A Nanobody Against a Streptomyces Acyl Carrier Protein

The surface covered by the binder, a 122-residue nanobody, comprised a helical face of this Streptomyces acyl carrier protein and its neighbouring loops, where acidic side chains surrounded a hydrophobic patch. All structures and binding changes described here were computed, and none was confirmed by measurement.

Target: MTNVDMRISDILTGKLDVDPADVTPGASFEDLGLDSLAIVEFTEILQETFEVTFTDDDVSEVDSLADVSTLLRRRGVDV

Starting design: DVQLVESGGGSVQAGGSLRLSCAASGRTDSIDVMAWFRQAPGKEREFVVAINRESGRTSYADSVKGRFTISVDNAKDTVYLQMNSLKPEDTAVYYCAATLRENRGALPPFYWGLGTQVTVSS

The predicted pose of the binder on its target:
């Protein structure tokens, strides 16, 4: 687990009311219980928290929490 | 394709009200979430509010809670933003945005309108 992964987990459990037991790297957003609106909220919180702006190409590759972590690292977010 | 057209922007004194509209066209039956964002000069785009068209669930940025209300007319594929108790810091270009049903389960790309200017004078 990295600093980025812990921060992602804190967002999910603290702001989006996700069960901590469900937070695993391979989890899909469906596995986390996030509806479409919650995924929009998550995306906006990520961009604000990590001070990044995602492109359409960026988000098209993201189906799991591991993908979120990978995307953030590629955008220069340190662990 | 989805196209979004905002209207209702303008100038108002602090404490006043404005109502924005966003009419969707094209593949409107595919629209899942509709939202409002805003961007003030020299600042990053800011989330304002979103609504899930099917459930009616809403999410508001803390800065607008209690002052702004989103609503949707699904028959007209139109979303509204009622803005009350306006402040100079609400001055921005307001953008309508939408996500599509085919993007469920992933981070959503947005379709964006061209924006409408809201100016609040002190």
């Amino acid at each position: 687990m990295t600093n980025v992964d812990m921060r992602i987990s804190d967002i999910l459990t603290g702001k989006l009311d996700v069960d901590p037991a469900d937070v695993t790297p391979g989890a899909s957003f469906e596995d986390l219980g996030l509806d479409s609106l919650a995924i929009v909220e998550f995306t906006e919180i990520l961009q604000e928290t990590f001070e990044v702006t995602f492109t359409d190409d960026d988000v098209s590759e993201v189906d799991s929490l591991a993908d979120v972590s990978t995307l953030l690292r590629r955008r220069g977010v340190d662990v | 394709d989805v196209q979004l057209v905002e209207s209702g922007g303008g100038s108002v004194q602090a404490g006043g009200s404005l109502r924005l509209s966003c009419a969707a066209s094209g593949r409107t039956d595919s629209i899942d979430v509709m939202a409002w964002f805003r961007q003030a000069p020299g600042k990053e785009r800011e989330f304002v509010v979103a609504i899930n068209r099917e459930s009616g669930r809403t999410s508001y940025a803390d800065s607008v809670k209690g002052r702004f209300t989103i609503s949707v007319d699904n028959a007209k594929d139109t979303v509204y933003l009622q803005m009350n108790s306006l402040k100079p810091e609400d001055t921005a270009v307001y953008y309508c945005a939408a996500t599509l049903r085919e993007n469920r389960g992933a981070l959503p790309p947005f379709y964006w309108g061209l924006g409408t200017q809201v100016t609040v004078s002190s």

Numbering is sequential along each chain and follows no antibody scheme. Initially, the binder's CDR1 and CDR2 covered the target's Asp35 to Glu41 region, its framework met target Glu44, and its CDR3 reached target Phe29, Val40, Asp56, Val59 and Val62. Each variant was made by swapping binder residues in the best design so far.

1. The p.Leu107Ala variant was predicted to be a large step backward. Leu107, in CDR3, had rested against the target's Phe29, Val59 and Val62, whereas the alanine variant could not be placed reliably on the target. A methyl group was probably too small to anchor the loop in this hydrophobic patch.

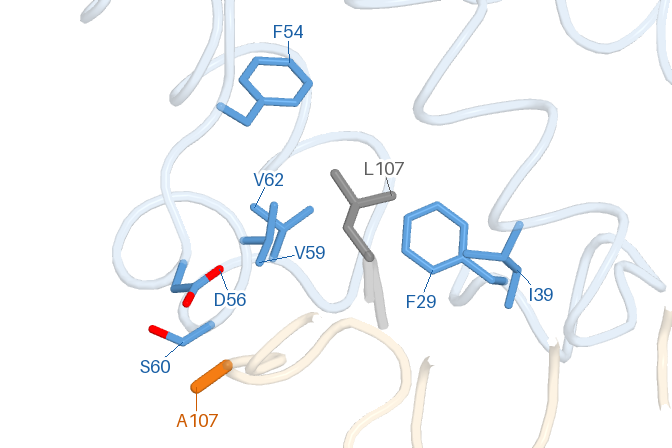
The p.Leu107Ala variant laid onto the earlier pose near target Phe29, Val59 and Val62, with the old side chain gray, the new one orange and target residues blue. Here and below, any dashes link polar atoms that lie close in one sampled model; the text goes by what most predictions agree on, which may be fewer bonds.

2. Comparing p.Ala50Val plus p.Thr99Phe with the best design so far, the prediction favored the existing design. Val50 (CDR2) now met target Leu37 and Val40, and Phe99 (CDR3) met target Ser36, both making fuller contact than their predecessors. However, binder Val33, Ser59 and Pro109 each lost a contact, suggesting that the added bulk displaced established packing.

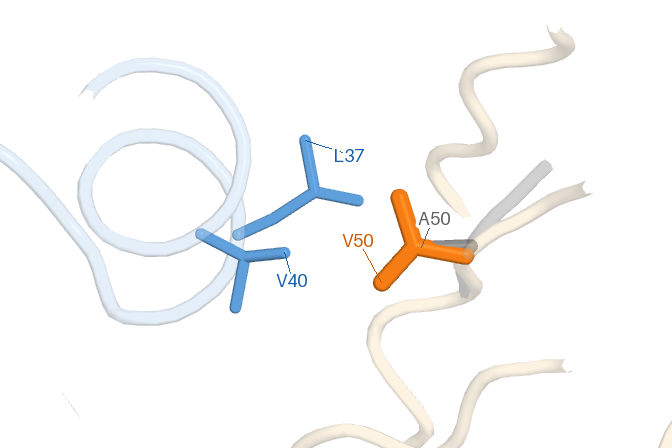
The p.Ala50Val swap beside target Leu37 and Val40.

3. Carrying p.Ala106Gly, the binder was essentially unchanged in predicted binding, and the swap was not kept. Alanine and glycine alike only grazed target Phe29, Ile39, Val62 and Asp63, so the methyl group at this CDR3 position apparently contributed little.

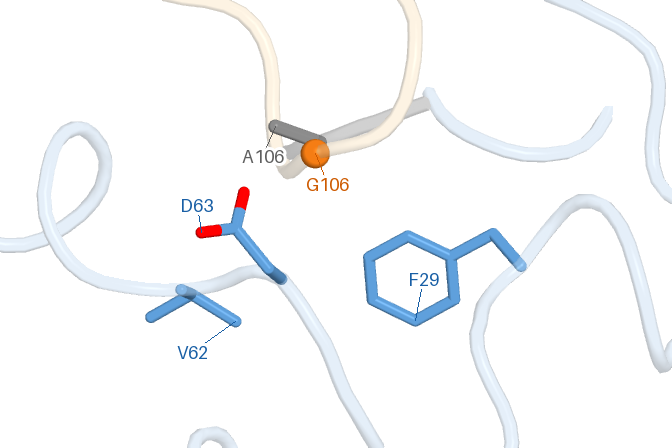
The p.Ala106Gly swap near target Phe29, Val62 and Asp63.

4. Computationally, the binder carrying p.Arg101Thr bound more favorably, and it became the best design so far. Neither arginine nor threonine at this CDR3 position touched the target consistently, so the contacts did not explain the gain.

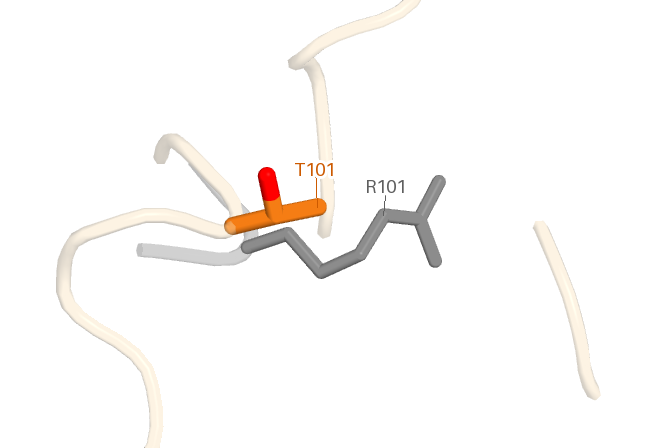
The p.Arg101Thr swap, with no target residue close enough to be drawn.

5. With p.Arg57Tyr and p.Ser59Thr, both in CDR2, predicted binding was worse. Arg57 had formed a salt bridge with target Asp35 and lain against Leu37, which the uncharged tyrosine merely brushed. Thr59 still touched target Glu41 but lacked serine's hydrogen bond to it and its contact with Leu37. Either loss could have mattered on this acidic surface.

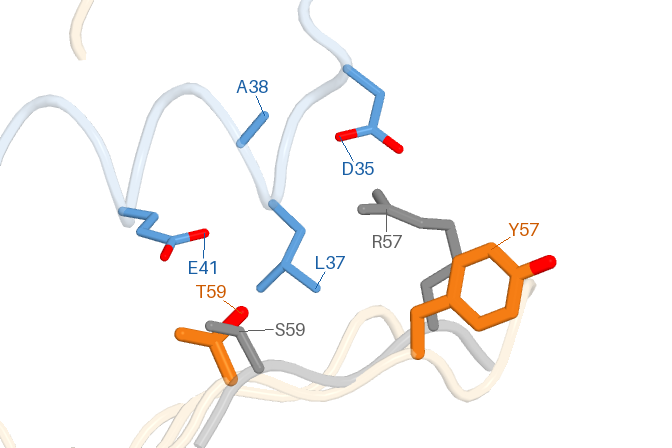
The p.Arg57Tyr and p.Ser59Thr swaps near target Asp35, Leu37 and Glu41.

6. The variant combining p.Asp32Ser and p.Leu107Phe looked like a major setback in the prediction. Ser32 (CDR1) lost the hydrogen bond to target Ser36. Phe107 reached deeper, to target Phe42, Leu46, Val68 and Leu71, but without the backbone hydrogen bond that Leu107 made to target Val62 in the best design so far. The ring may have distorted the fit, although the pairing left the blame unassigned.

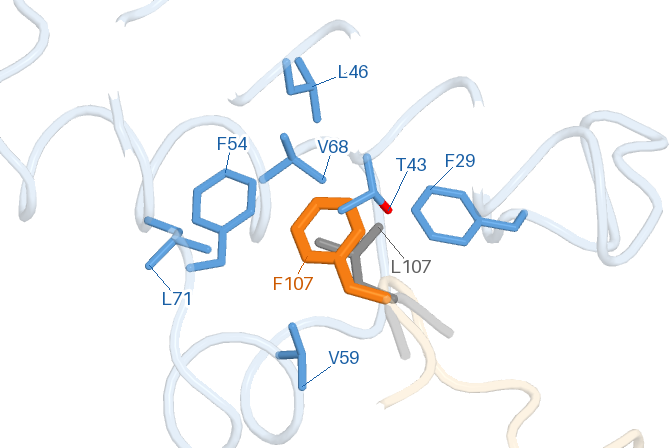
The p.Leu107Phe swap among target Phe29, Leu46, Val68 and Leu71.

7. For p.Leu107Phe with p.Phe110Arg, the predicted advantage lay heavily with the best design so far. No dependable binding arrangement emerged. The variant had enlarged the leucine that met target Phe29, Val59 and Val62, and put a charge where Phe110 (CDR3) had covered the nonpolar target Val40. Either could have unseated the loop.

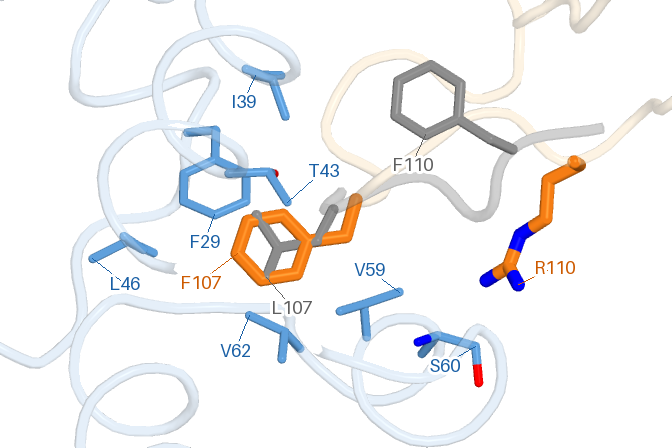
The p.Leu107Phe and p.Phe110Arg swaps, with target Phe29, Ile39, Val59 and Val62.

8. Carrying p.Asn52Leu and p.Ala106Tyr, the binder improved in predicted binding, and both swaps were carried forward. Asn52 (CDR2) had only skimmed target Ser36, whereas leucine settled against Asp35 and Leu37. Tyr106 extended alanine's contact with target Asp63 across Glu61 and Val62. Leucine plausibly suited its hydrophobic neighbour, and tyrosine a partly polar loop, but their contributions were not separated.

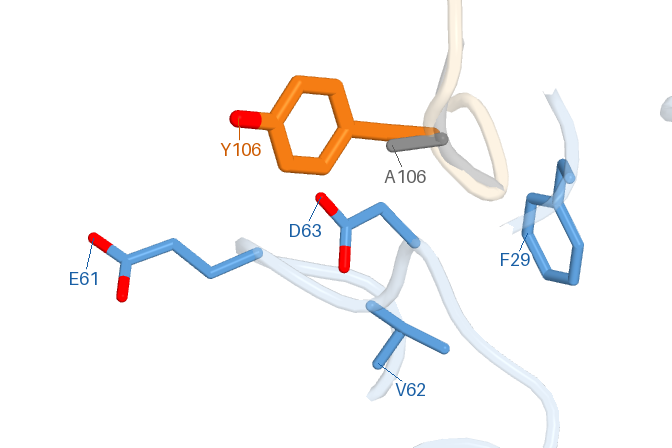
The p.Ala106Tyr swap beside target Glu61, Val62 and Asp63.

9. Computationally, the binder with p.Arg57Gln and p.Tyr106Phe bound far less favorably than the best design so far. Neutral Gln57 gave up the salt bridge to target Asp35. Phe106 moved in among target Phe29, Leu32, Ile39 and Phe42, while binder Leu107 lost its contact with Phe29 and its hydrogen bond to Val62. The lost charge, the rearranged loop or both may have been responsible.

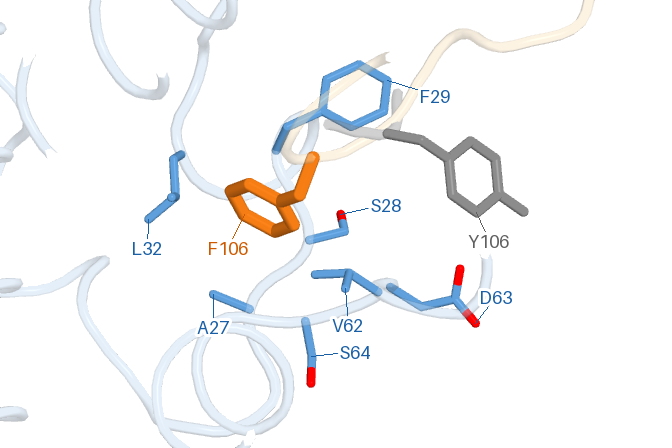
The p.Tyr106Phe swap near target Phe29, Leu32, Val62 and Asp63.

10. With p.Val33Ile and p.Leu107Asn, the modelled result was much worse. Ile33 (CDR1) kept contact with target Ser36 and Leu37 but lost Val40. Asn107 touched target Thr43 and Val59, giving up Phe29 and the hydrogen bond to Val62. A polar amide was probably ill suited to this hydrophobic site, though it was not tested alone.

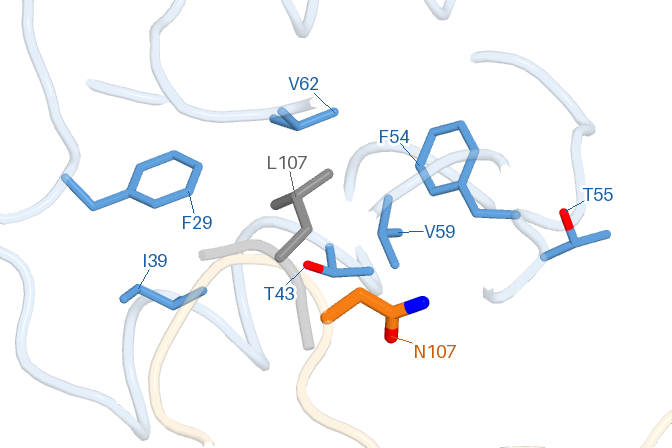
The p.Leu107Asn swap near target Phe29, Thr43, Val59 and Val62.

11. The p.Tyr106Trp and p.Phe110Tyr variant looked like a step backward computationally. Trp106 left the target's Glu61 to Asp63 stretch, entered among Leu12, Phe29, Leu32 and Phe42, and hydrogen-bonded to the Ala27 backbone. Tyr110 exchanged packing on target Val40 for a hydrogen bond to Glu44. As in variant 9, binder Leu107 lost its hold on target Phe29 and its hydrogen bond to Val62, which the new contacts apparently failed to offset.

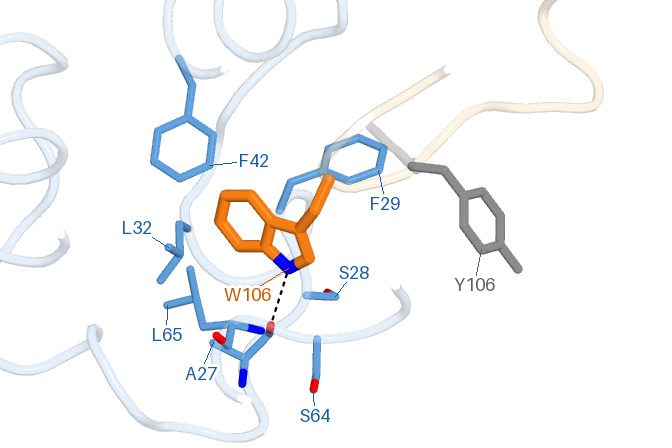
The p.Tyr106Trp swap among target Ala27, Phe29, Leu32 and Phe42.

12. When p.Leu107Ala, now in the presence of Tyr106, was set against the best design so far, the prediction strongly favored the latter. Alanine still touched target Phe29 and Val59 but lost both packing and hydrogen bonding with Val62. Binder Tyr106 and Pro109 also shed contacts, suggesting that leucine positioned its neighbours as well as filling its own site.

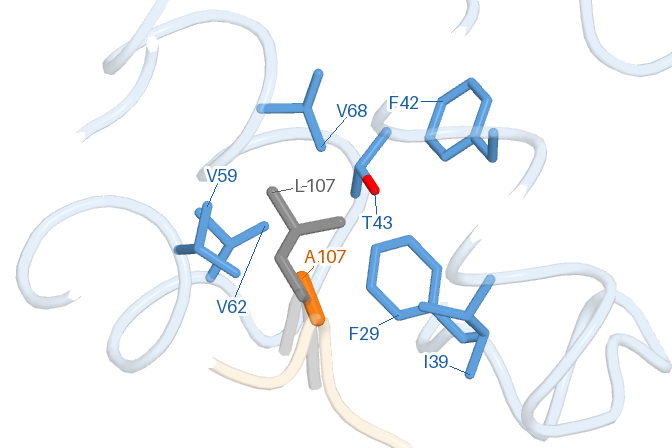
The p.Leu107Ala swap near target Phe29, Val59 and Val62.

13. Carrying p.Pro108Phe, the binder was severely impaired in predicted binding. Pro108 (CDR3) had lain only lightly against target Ile39, Val40, Thr43 and Val59, whereas phenylalanine pressed on Ser36, Ile39 and Val40. Since closer contact did not help, proline's value may have lain in its compact ring, which restricts the backbone and could have shaped the loop.

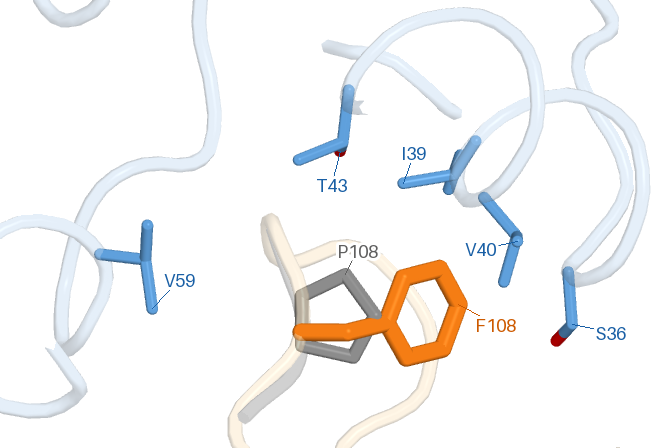
The p.Pro108Phe swap beside target Ser36, Ile39 and Val40.

14. In the model, the binder carrying p.Pro108Leu bound much less favorably than the best design so far. Leucine turned toward target Phe54, Thr55 and Val59. Farther away, binder Val33, Leu52 and Phe37 lost target Val40, Asp35 and Glu44, respectively, while other contacts formed. Replacing proline appeared to have shifted the whole binder.

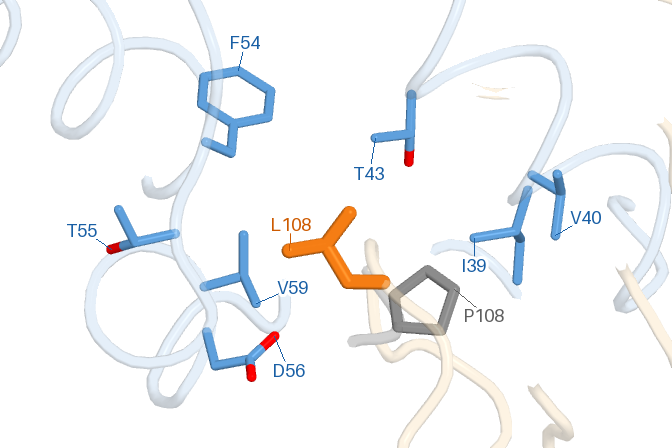
The p.Pro108Leu swap near target Phe54, Thr55 and Val59.

15. With p.Pro109Arg, predicted binding was better, and the swap was kept. Pro109 (CDR3) had touched target Asp56 and Val59. Arginine relinquished Val59 but added a salt bridge to Asp56, a charge pairing unavailable to proline and the likely source of the gain. Binder Pro108 also settled onto target Val40 and Thr43, although binder Val33 lost target Leu37.

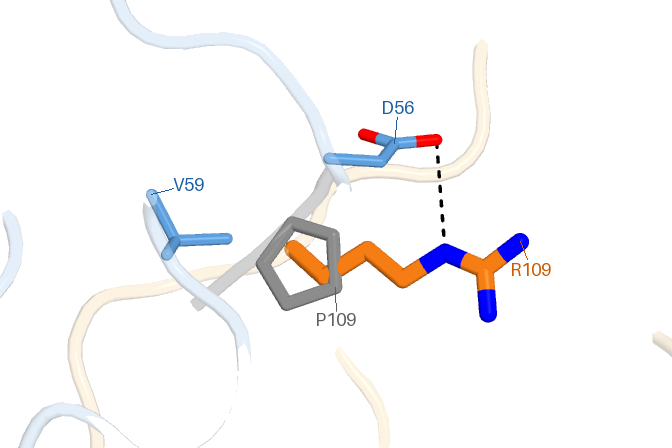
The p.Pro109Arg swap beside target Asp56 and Val59.

16. The p.Pro108Leu swap, now beside Arg109, was predicted to be a large step backward. Leucine contacted target Ile39 and Val40 in place of proline's Val40 and Thr43, and the salt bridge from binder Arg109 to target Asp56 disappeared. This again suggested that proline held adjacent side chains in position.

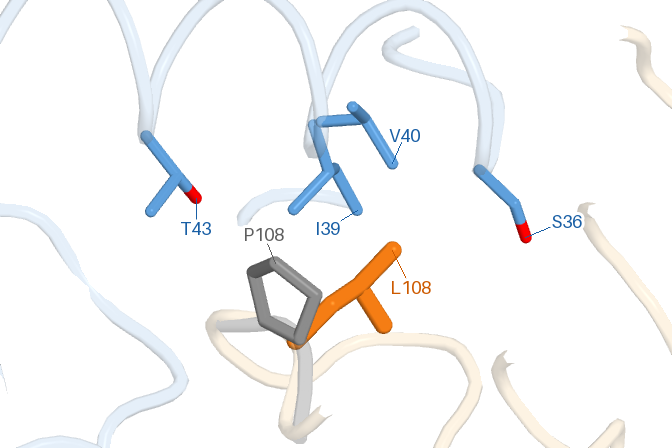
The p.Pro108Leu swap near target Ile39, Val40 and Thr43.

17. Between p.Gly105Arg plus p.Pro108Lys and the best design so far, the computed advantage went decisively to the existing design. Arg105 (CDR3) formed a salt bridge with target Asp63, which glycine had only grazed. Lys108 lay along target Ser36, Ile39 and Val40, with a backbone hydrogen bond to Thr43. The loss matched the other replacements of Pro108, leaving the merit of Arg105 unresolved.

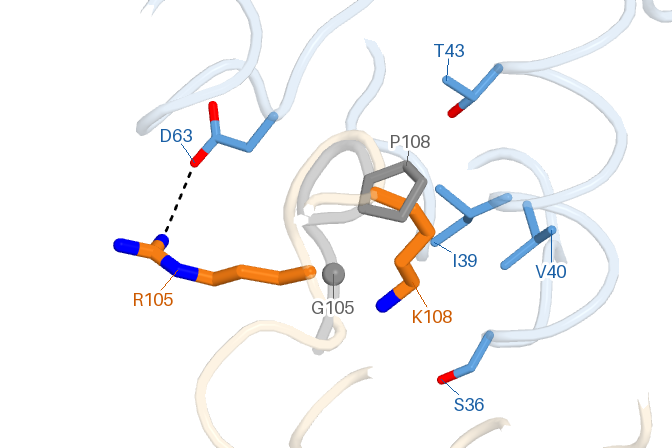
The p.Gly105Arg and p.Pro108Lys swaps near target Ile39, Val40, Thr43 and Asp63.

18. Carrying p.Val33Thr, the binder was about unchanged in predicted binding, and valine was retained. Threonine, similar in shape but more polar, kept the contact with target Ser36 and lost that with Val40, which therefore seemed dispensable at this position.

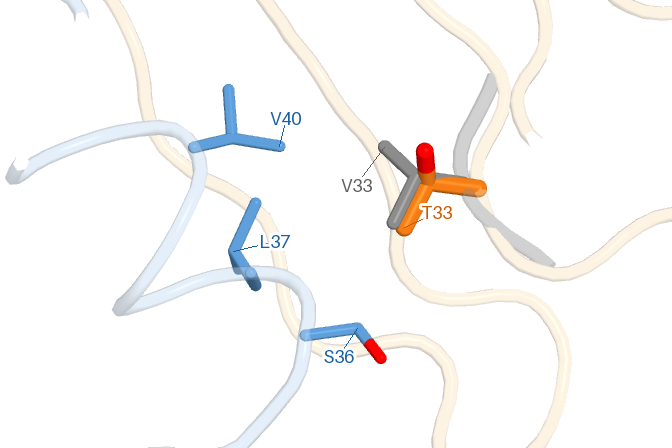
The p.Val33Thr swap near target Ser36, Leu37 and Val40.

The best design overall was variant 15, carrying p.Asn52Leu, p.Arg101Thr, p.Ala106Tyr and p.Pro109Arg. It had a confidently modelled interface and was predicted to bind far better than the starting design.

Final design: DVQLVESGGGSVQAGGSLRLSCAASGRTDSIDVMAWFRQAPGKEREFVVAILRESGRTSYADSVKGRFTISVDNAKDTVYLQMNSLKPEDTAVYYCAATLTENRGYLPRFYWGLGTQVTVSS

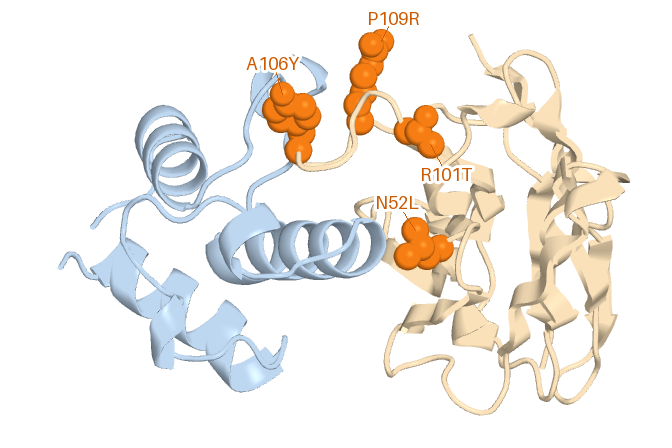
The whole final complex, with the target pale blue, the binder pale orange and side chains differing from the start shown as orange spheres.

Against this target, the predictions favored a hydrophobic anchor bordered by partners for the acidic residues. Binder Leu107 supplied the anchor at target Phe29, Val59 and Val62, with Pro108 apparently shaping the loop and Phe110 covering target Val40. Around them, the favored binder residues were Arg109 and Arg57 opposite target Asp56 and Asp35, and Ser59 and Asp32 for hydrogen bonds to target Glu41 and Ser36. Of these six surrounding and supporting choices, only Pro108 and Arg109 were tested singly. Binder Leu52 on target Leu37 and Tyr106 along target Glu61 to Asp63 were favored as a pair, and Thr101 was favored without an evident contact.

The predictions argued most strongly against shrinking binder Leu107 or replacing Pro108. Variants with an aromatic or polar residue at 107, no charge at 57, or a ring at 106 that reached into the target's interior also fared worse, though each carried a second swap. Added contacts were seldom rewarded when they disturbed those already in place.